# Designing a minibinder against an ArsR family regulator

The site on this target, an ArsR family transcriptional regulator from Alphaproteobacteria, posed a problem of mixed chemistry. An acidic and a basic side chain sat a helical turn apart, so a charge placed to attract one could repel the other. Beside them lay nonpolar surface edged with polar groups. All structures and binding outcomes here are predictions, with no experimental measurements behind them.

Target sequence: MTDLLNTRMLPGVRWEILRTLHVGGHLGATEAMCQQVVNAAFVGVTAETLRNQFDYLEKRKLIEVQRSELDPWRATLSRHGTDLVEYRVDCEPGIARPALQG

Starting binder, 79 residues: SEFREFLRRLERAYREGKISKREFAEEFFRFLRRQGVLSEEDLRELERKFEKYEDSDPRYLERLVGHYKAFFEEEEARQ

Computed backbone of the complex, before any changes:
């Protein structure tokens, strides 16, 4: 059963992931790196949740994920993901991108 | 590790008001350059992104620091 609080926070978690990958440039970041950064803003985001959000973001074509049985997953922003993070395209409903106010 | 000690000293200087947020970032980028973990092109791009987004994203520096904290922790684990 998905925790209702965790479900309401997922659009924010997705934004934190995208911004973390943006900091990583063409190297992106691993799921473990994203989890650590996300947990500075959100409490209790598990590795399973992180992988589910990587899957979500990849289905939206915002990121590309390198999956491995032995190593942590690694993701990079796609071109569309980069455009979204850099405010060059409209955001999607499932991503809590902050509005530009100034 | 060298990174942990550096970060501890830098964070302390910031908390004590000895350096600004911008000075923190500049010292952090200098450290990354000295470590050689990024190409000069990648580092310049990181600096450019910081300059562009830090005013409108109050957590940008925090994410940047967290990213490299996690990066160095993973490097240590692989050794």
């Amino acid at each position: 059963m998905t925790d209702l609080l965790n479900t309401r926070m997922l659009p924010g978690v997705r934004w934190e992931i995208l911004r973390t990958l943006h900091v990583g440039g063409h190297l992106g970041a691993t799921e473990a790196m994203c989890q650590q950064v996300v947990n500075a803003a959100f409490v209790g985001v598990t590795a399973e949740t992180l992988r589910n959000q990587f899957d979500y973001l990849e289905k939206r074509k915002l990121i590309e994920v390198q999956r491995s049985e032995l190593d942590p997953w690694r993701a990079t922003l796609s071109r569309h993901g980069t455009d979204l993070v850099e405010y060059r395209v409209d955001c999607e409903p499932g991503i809590a991108r902050p509005a530009l106010q100034g | 590790s060298e990174f942990r000690e550096f970060l501890r000293r830098l964070e302390r200087a910031y908390r004590e008001g000895k350096i600004s947020k911008r000075e923190f970032a500049e010292e952090f980028f200098r450290f990354l350059r000295r470590q050689g973990v990024l190409s000069e092109e990648d580092l310049r791009e990181l600096e450019r992104k910081f300059e562009k987004y830090e005013d409108s994203d109050p957590r940008y520096l925090e994410r940047l620091v967290g990213h490299y904290k996690a990066f160095f922790e993973e490097e240590e684990a692989r050794q």

The starting binder presented its third and fourth helices and the loop between them. Binder D57 formed a salt bridge with target R19, while binder R59 and R63 paired with target E16. Binder L46, Y60, L64 and H67 gathered around target V23, and the later turns of the fourth helix covered target M33. Each trial altered the running best and was compared with it.

Trial 1. Carrying R63Y and L64K, the binder was predicted to be much weaker than the running best. In the fourth helix, R63 had bridged to target E16 and lain against target R19 and V37, while L64 had touched target V23. The variant could not be placed reliably, so its contacts were unknown. A bulky ring at 63 or a charge beside the target's valine could each have been costly, but the trial did not separate them.

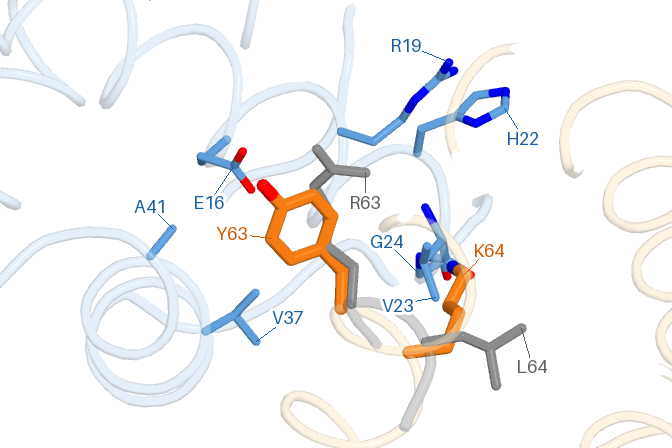
R63Y and L64K laid onto the earlier pose near target E16, R19, V23 and V37, with old side chains gray, new ones orange and target residues blue. Here and below, any dashes link polar atoms that lie close in one sampled model; the text follows the consensus of the predictions, so the two can differ.

Trial 2. K18R made no appreciable difference to predicted binding. This binder loop position had no lasting contact with the target as either lysine or arginine. Exchanging one positive side chain for another away from the interface presumably gave the target nothing new to respond to.

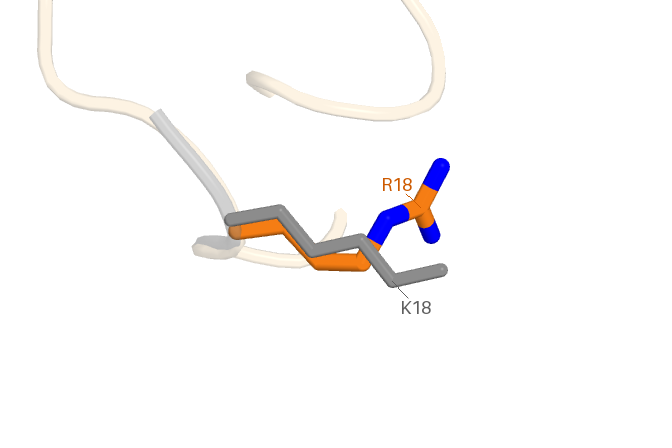
K18R, with no target residue near enough to be drawn.

Trial 3. The E74Q variant came out level in predicted affinity. Binder E74, in the fourth helix, had hydrogen-bonded to target T30 and rested against T30 and M33. Glutamine kept the hydrogen bond and the M33 contact. An amide can accept a hydrogen bond much as a carboxylate can, so the negative charge appeared dispensable.

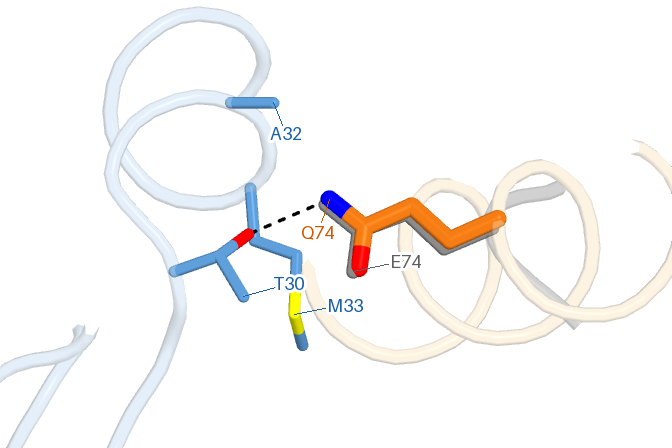
E74Q beside target T30, A32 and M33.

Trial 4. Together, Y60A and E62K were computed to reduce affinity sharply. Binder Y60, in the fourth helix, had lain across target R19 and V23, whereas E62 had only grazed target A40. No dependable complex emerged for the variant. Losing the ring's broad contact was a plausible cause, though the simultaneous charge reversal at 62 could not be excluded.

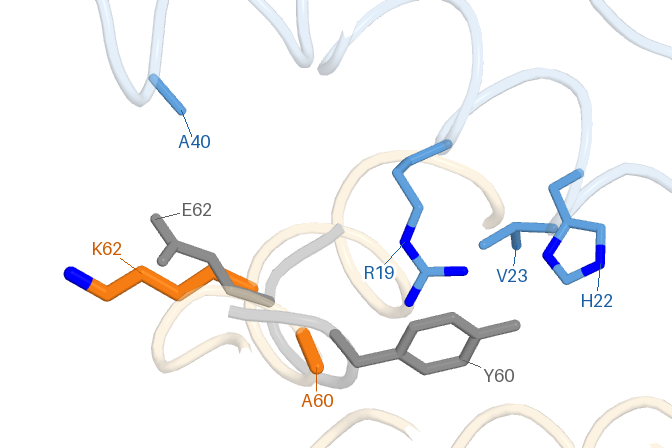
Y60A and E62K near target R19, H22, V23 and A40.

Trial 5. With D57T and R59K, the binder was probably far weaker than the running best. These loop residues had matched the target's opposite charges, D57 pairing with target R19 and R59 with target E16. The variant's position on the target was too uncertain to interpret. Threonine cannot form a salt bridge, and lysine offers fewer hydrogen-bonding directions than arginine, so either substitution might have disturbed the pairing.

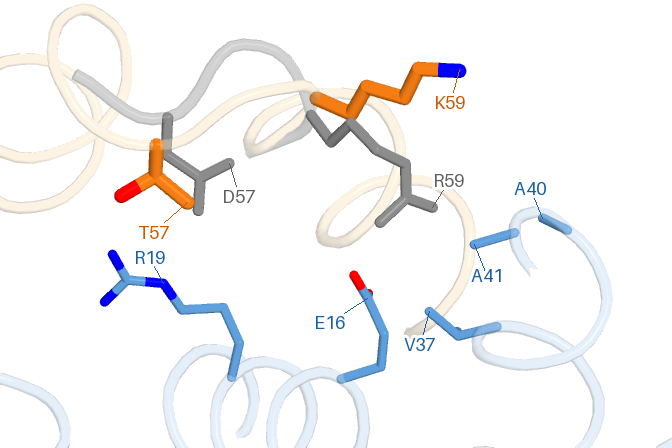
D57T and R59K laid onto the earlier pose, near target E16 and R19.

Trial 6. R63N made predicted binding much stronger. The arginine had formed a salt bridge with target E16, but it had also held a positive charge close to target R19. Asparagine hydrogen-bonded to target E16 and T20 and stayed in contact with R19 and V37. Nearby, binder D57 gained a hydrogen bond to target W15 and contact with P98, and binder S56 reached target L100, although binder D42 lost its hydrogen bond to target H26. A compact, neutral residue likely relieved repulsion and crowding beside target R19. R63N was carried forward.

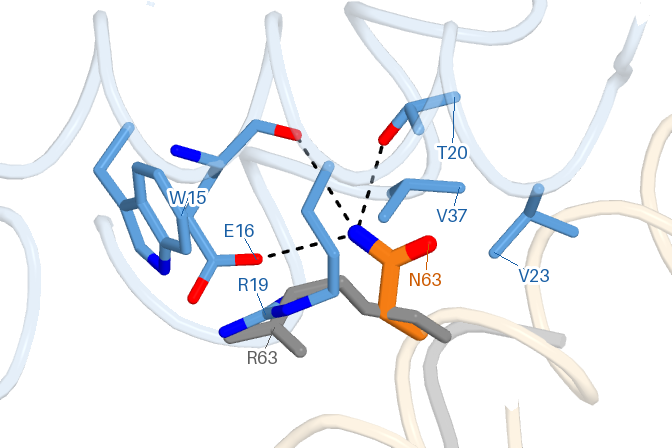
R63N among target E16, R19, T20 and V37.

Trial 7. The variant with R59V and E62P showed a large loss of predicted affinity. Binder R59 had bridged to target E16 and touched A41, despite its own closeness to target R19. Valine only brushed E16 and R19, and the binder's new contacts with target W15, P98 and L100 disappeared. Position 62 did not engage the target before or after, but proline could have strained the fourth helix. The missing salt bridge and the altered backbone may both have mattered.

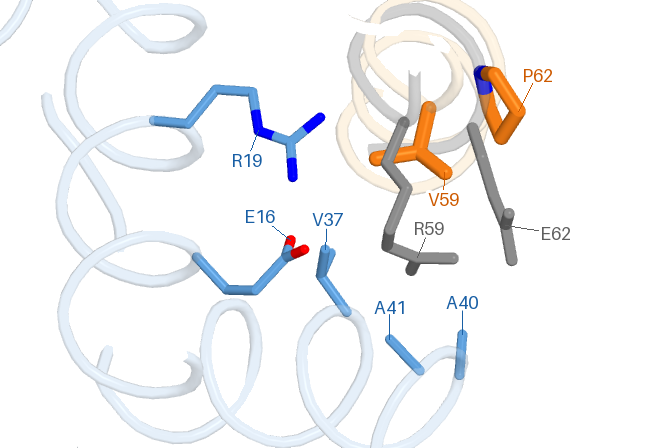
R59V and E62P near target E16, R19 and A41.

Trial 8. In the modelled complex, D57P was a strongly affinity-reducing substitution. From the binder's loop, D57 had hydrogen-bonded to target W15, paired with R19 and touched P98. The variant gave no trustworthy binding arrangement. Proline has no side-chain group for either polar interaction and also restricts the backbone, which could explain the loss.

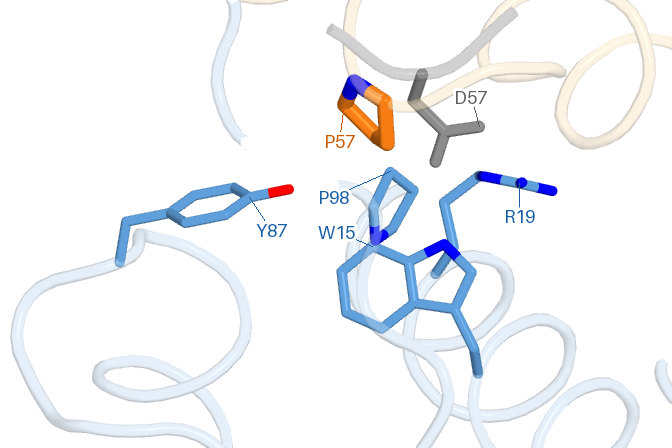
D57P laid onto the earlier pose, near target W15, R19, Y87 and P98.

Trial 9. Carrying Y53K and N63S, the binder was expected to be much weaker than the running best. Binder Y53, in the third helix, had rested against target H22, E86 and Y87. Lysine kept only the H22 contact and added a hydrogen bond to the backbone of target V85. Serine at 63 hydrogen-bonded to target R19 instead of E16 and T20. Hydrogen bonds appeared elsewhere, but the contacts with target W15, P98 and L100 were lost. The binder seemed to have shifted, and neither substitution could be singled out as the cause.

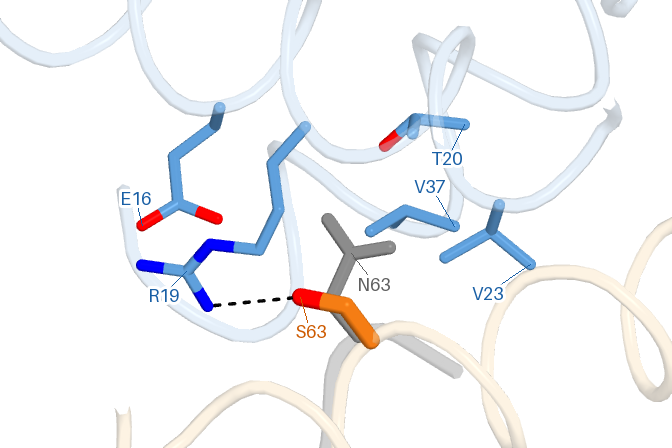
N63S near target E16, R19, T20 and V37.

Trial 10. Y53V made binding far weaker in the prediction. Here the tyrosine that had met target H22, E86 and Y87 was replaced on its own, and the variant could not be positioned with confidence. Valine is nonpolar, but short and branched near the backbone. The result suggested that binder position 53 needed reach as well as nonpolar surface.

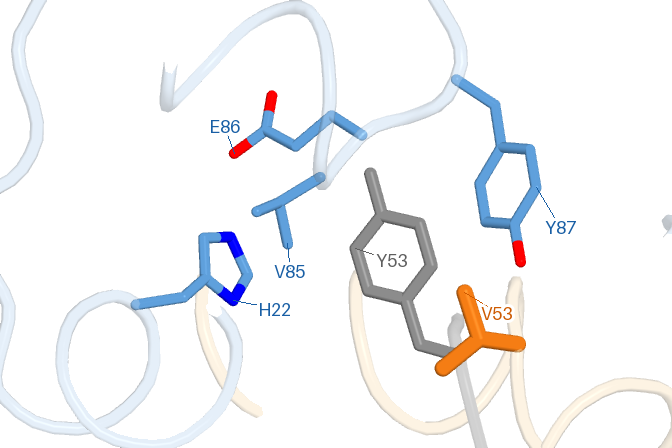
Y53V facing target H22, V85, E86 and Y87.

Trial 11. The R59A variant showed a clear loss of predicted affinity, though a smaller one than in trial 7. Alanine gave up the salt bridge to target E16 and the contact with A41, and scarcely reached R19. Binder D42 regained its hydrogen bond to target H26, but the contacts with target W15, P98 and L100 again vanished. Removing a positive charge near target R19 was therefore not always helpful: at 59, the arginine's interactions apparently outweighed the repulsion.

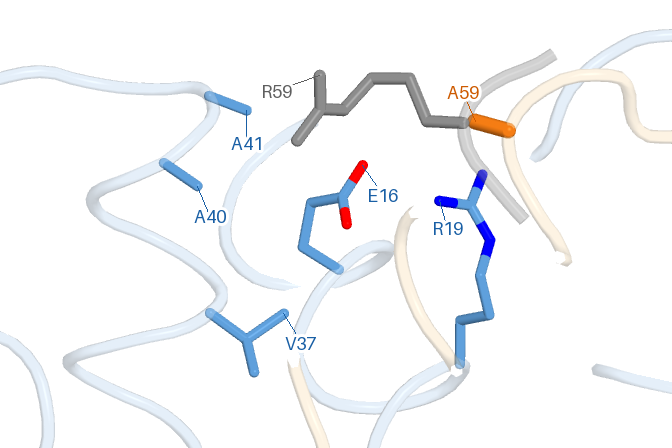
R59A near target E16, R19 and A41.

Trial 12. D57Y was computed to be a severely affinity-reducing substitution. The tyrosine lay against target W15, R19, V85 and Y87 and hydrogen-bonded to the V85 backbone, but it lost the aspartate's salt bridge to R19 and hydrogen bond to W15. Binder P58 gained a backbone hydrogen bond to target R19, while binder Y60 lost contact with that residue. Added surface evidently did not compensate. Every replacement of D57 had removed its carboxylate and fared badly, suggesting that this pocket favored a small acid.

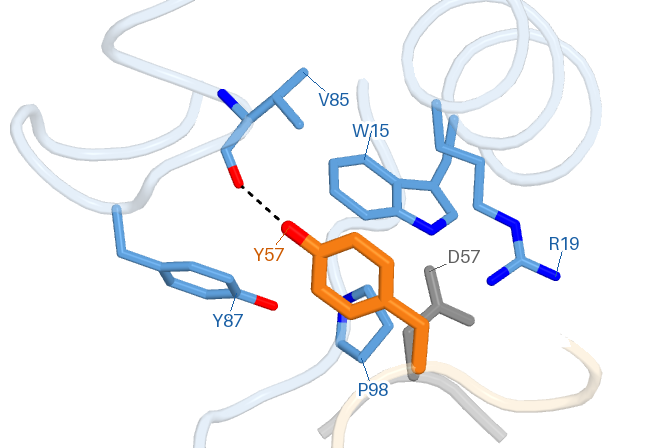
D57Y among target W15, R19, V85, Y87 and P98.

Trial 13. Carrying Y53F and H67Y, the binder was probably much stronger than the running best. Phenylalanine at 53 stayed against target H22 and E86 but no longer touched Y87. In the fourth helix, H67 had contacted target V23 and M33 and hydrogen-bonded to the T20 backbone. Tyrosine spread across target T20, V23, G24, A29 and M33, and hydrogen-bonded to the G28 backbone instead. Binder D42 recovered its bond to target H26, while binder L46, S56 and N63 gave up some contact. The larger ring at 67 plausibly filled the space beside these small target residues, but neither substitution was tested alone. Both were carried forward.

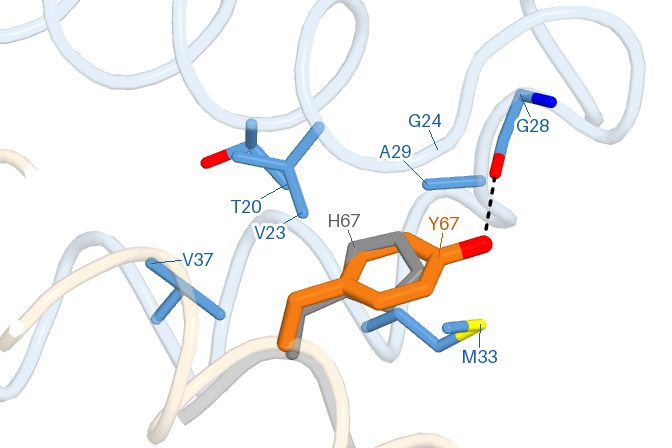
H67Y among target T20, V23, G24, G28, A29 and M33.

Trial 14. F53M left predicted binding essentially unchanged. Methionine preserved the contacts with target H22 and E86 and also reached V85. Elsewhere, binder K49 gained a hydrogen bond to the backbone of target V23, and binder D57 lost its bond to target W15. Set beside the valine result, this suggested that a long, uncharged side chain sufficed at 53 even without a ring. Phenylalanine stayed.

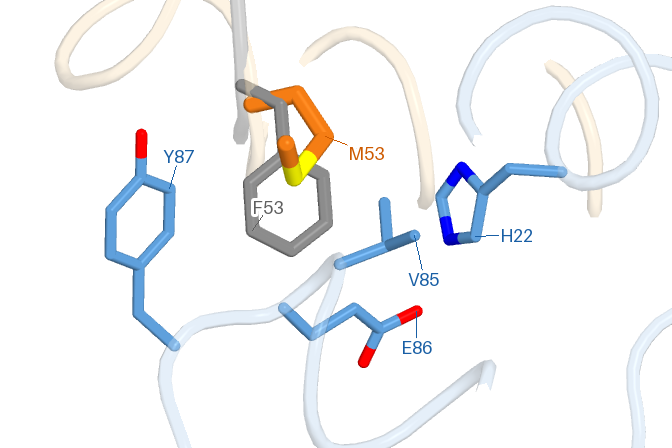
F53M beside target H22, V85, E86 and Y87.

Trial 15. The variant with R48Q and S56R was on a par with the running best in predicted affinity. In the third helix, glutamine at 48 abandoned a salt bridge to target E86. Arginine at 56 settled against target Y87 and L100, which serine had only skimmed. Either both changes mattered little or a loss and a gain cancelled.

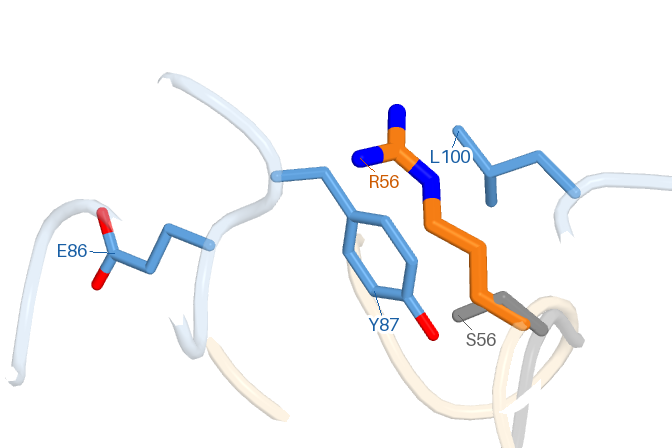
S56R near target E86, Y87 and L100.

Trial 16. Y68W was affinity-neutral in the modelled complex. Both rings at this fourth-helix position made only glancing contact with target V23, although binder L46 regained contact with that valine in the variant. The extra aromatic surface seemed to lie too far to the side of the interface to help.

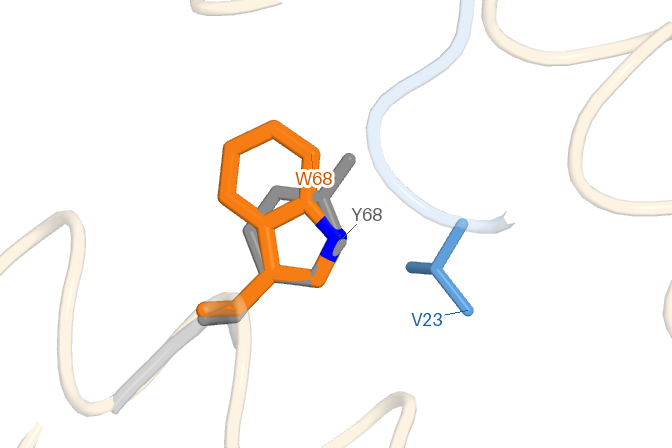
Y68W near target V23.

Trial 17. With G66L, the binder was predicted to be no different from the running best. Glycine in the fourth helix had hardly reached target V37, whereas leucine rested against V37 and A40. Binder Y60 gained contact with target H22, and binder D57 lost its hydrogen bond to target W15. There was room for leucine, but the contacts did not settle why filling it brought no benefit.

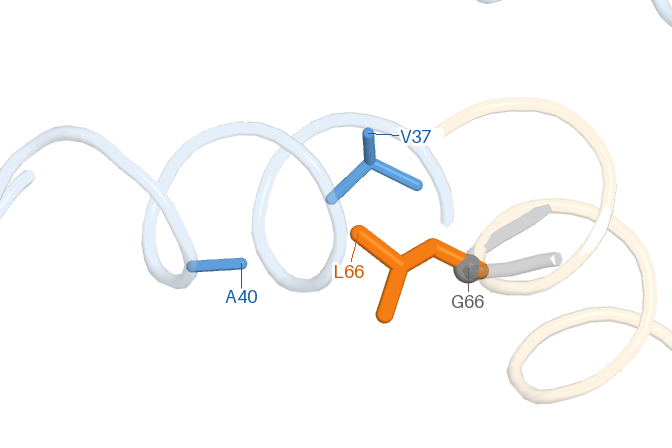
G66L beside target V37 and A40.

Trial 18. N63A combined with G66L made no real difference to predicted binding. Leucine again touched target V37. Alanine stayed against target R19 but gave up the asparagine's hydrogen bonds to E16 and T20. Since G66L alone had been neutral, those bonds appeared dispensable in this setting. That supported reading the gain in trial 6 mainly as the removal of a long, positively charged side chain.

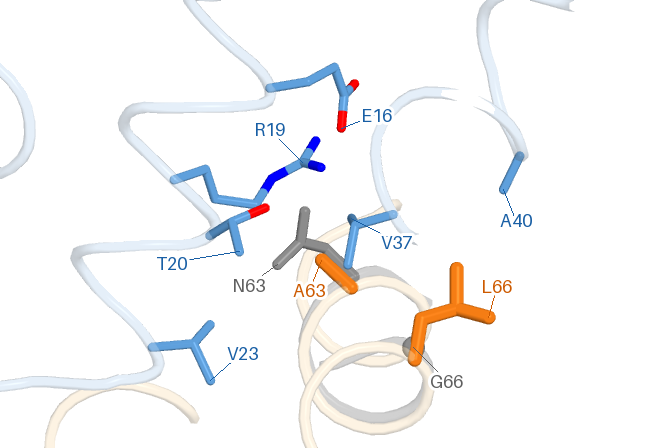
N63A and G66L near target E16, R19, T20, V37 and A40.

Trial 19. The F71Y variant matched the running best in predicted affinity. Phenylalanine in the fourth helix had lain against target M33, while tyrosine made only slight contact with it. Binder L46 again picked up target V23. The added hydroxyl found no hydrogen-bonding partner on the target, and this position seemed to tolerate either ring.

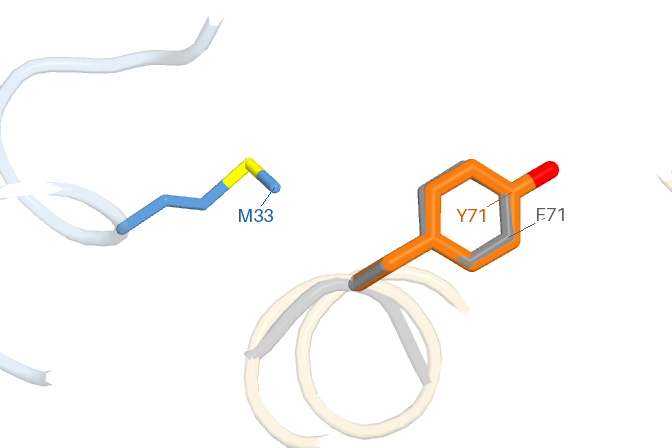
F71Y beside target M33.

The best design overall was the one from trial 13, carrying Y53F, R63N and H67Y. It was predicted to bind far more strongly than the starting binder, and its interface was modelled with confidence.

Final sequence: SEFREFLRRLERAYREGKISKREFAEEFFRFLRRQGVLSEEDLRELERKFEKFEDSDPRYLENLVGYYKAFFEEEEARQ

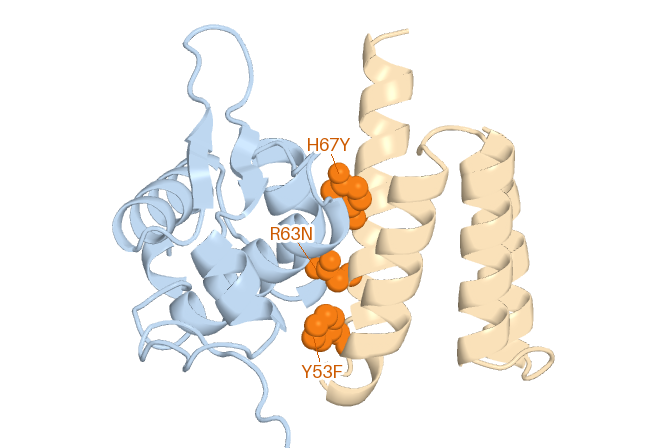
The final complex, with the target pale blue, the binder pale orange and the side chains that differ from the start as orange spheres.

At the target's charged patch, the predictions favored aspartate at binder position 57 to meet target R19 and W15, and arginine at 59 to meet target E16. Position 63, close to both charges, suited a small neutral residue such as asparagine or alanine. Position 53 suited a long, largely nonpolar side chain against target H22 and E86, with phenylalanine and methionine faring alike.

Over the nonpolar surface, the favored design used tyrosine at binder position 67 to span target V23 to M33 and reach the G28 backbone, with Y60 and L64 also covering target V23. The evidence for these positions came from paired substitutions, so their individual contributions remained uncertain. Binder positions 18, 66, 68, 71 and 74 tolerated the replacements tried without a predicted gain.

The predictions argued against arginine at binder position 63, a short branched residue at 53, and stripping the charge from 57 or 59, even in exchange for a large ring at 57. They favored a binder that paired each of the target's neighboring charges from the loop, kept the space between them uncrowded, and covered the adjacent nonpolar surface.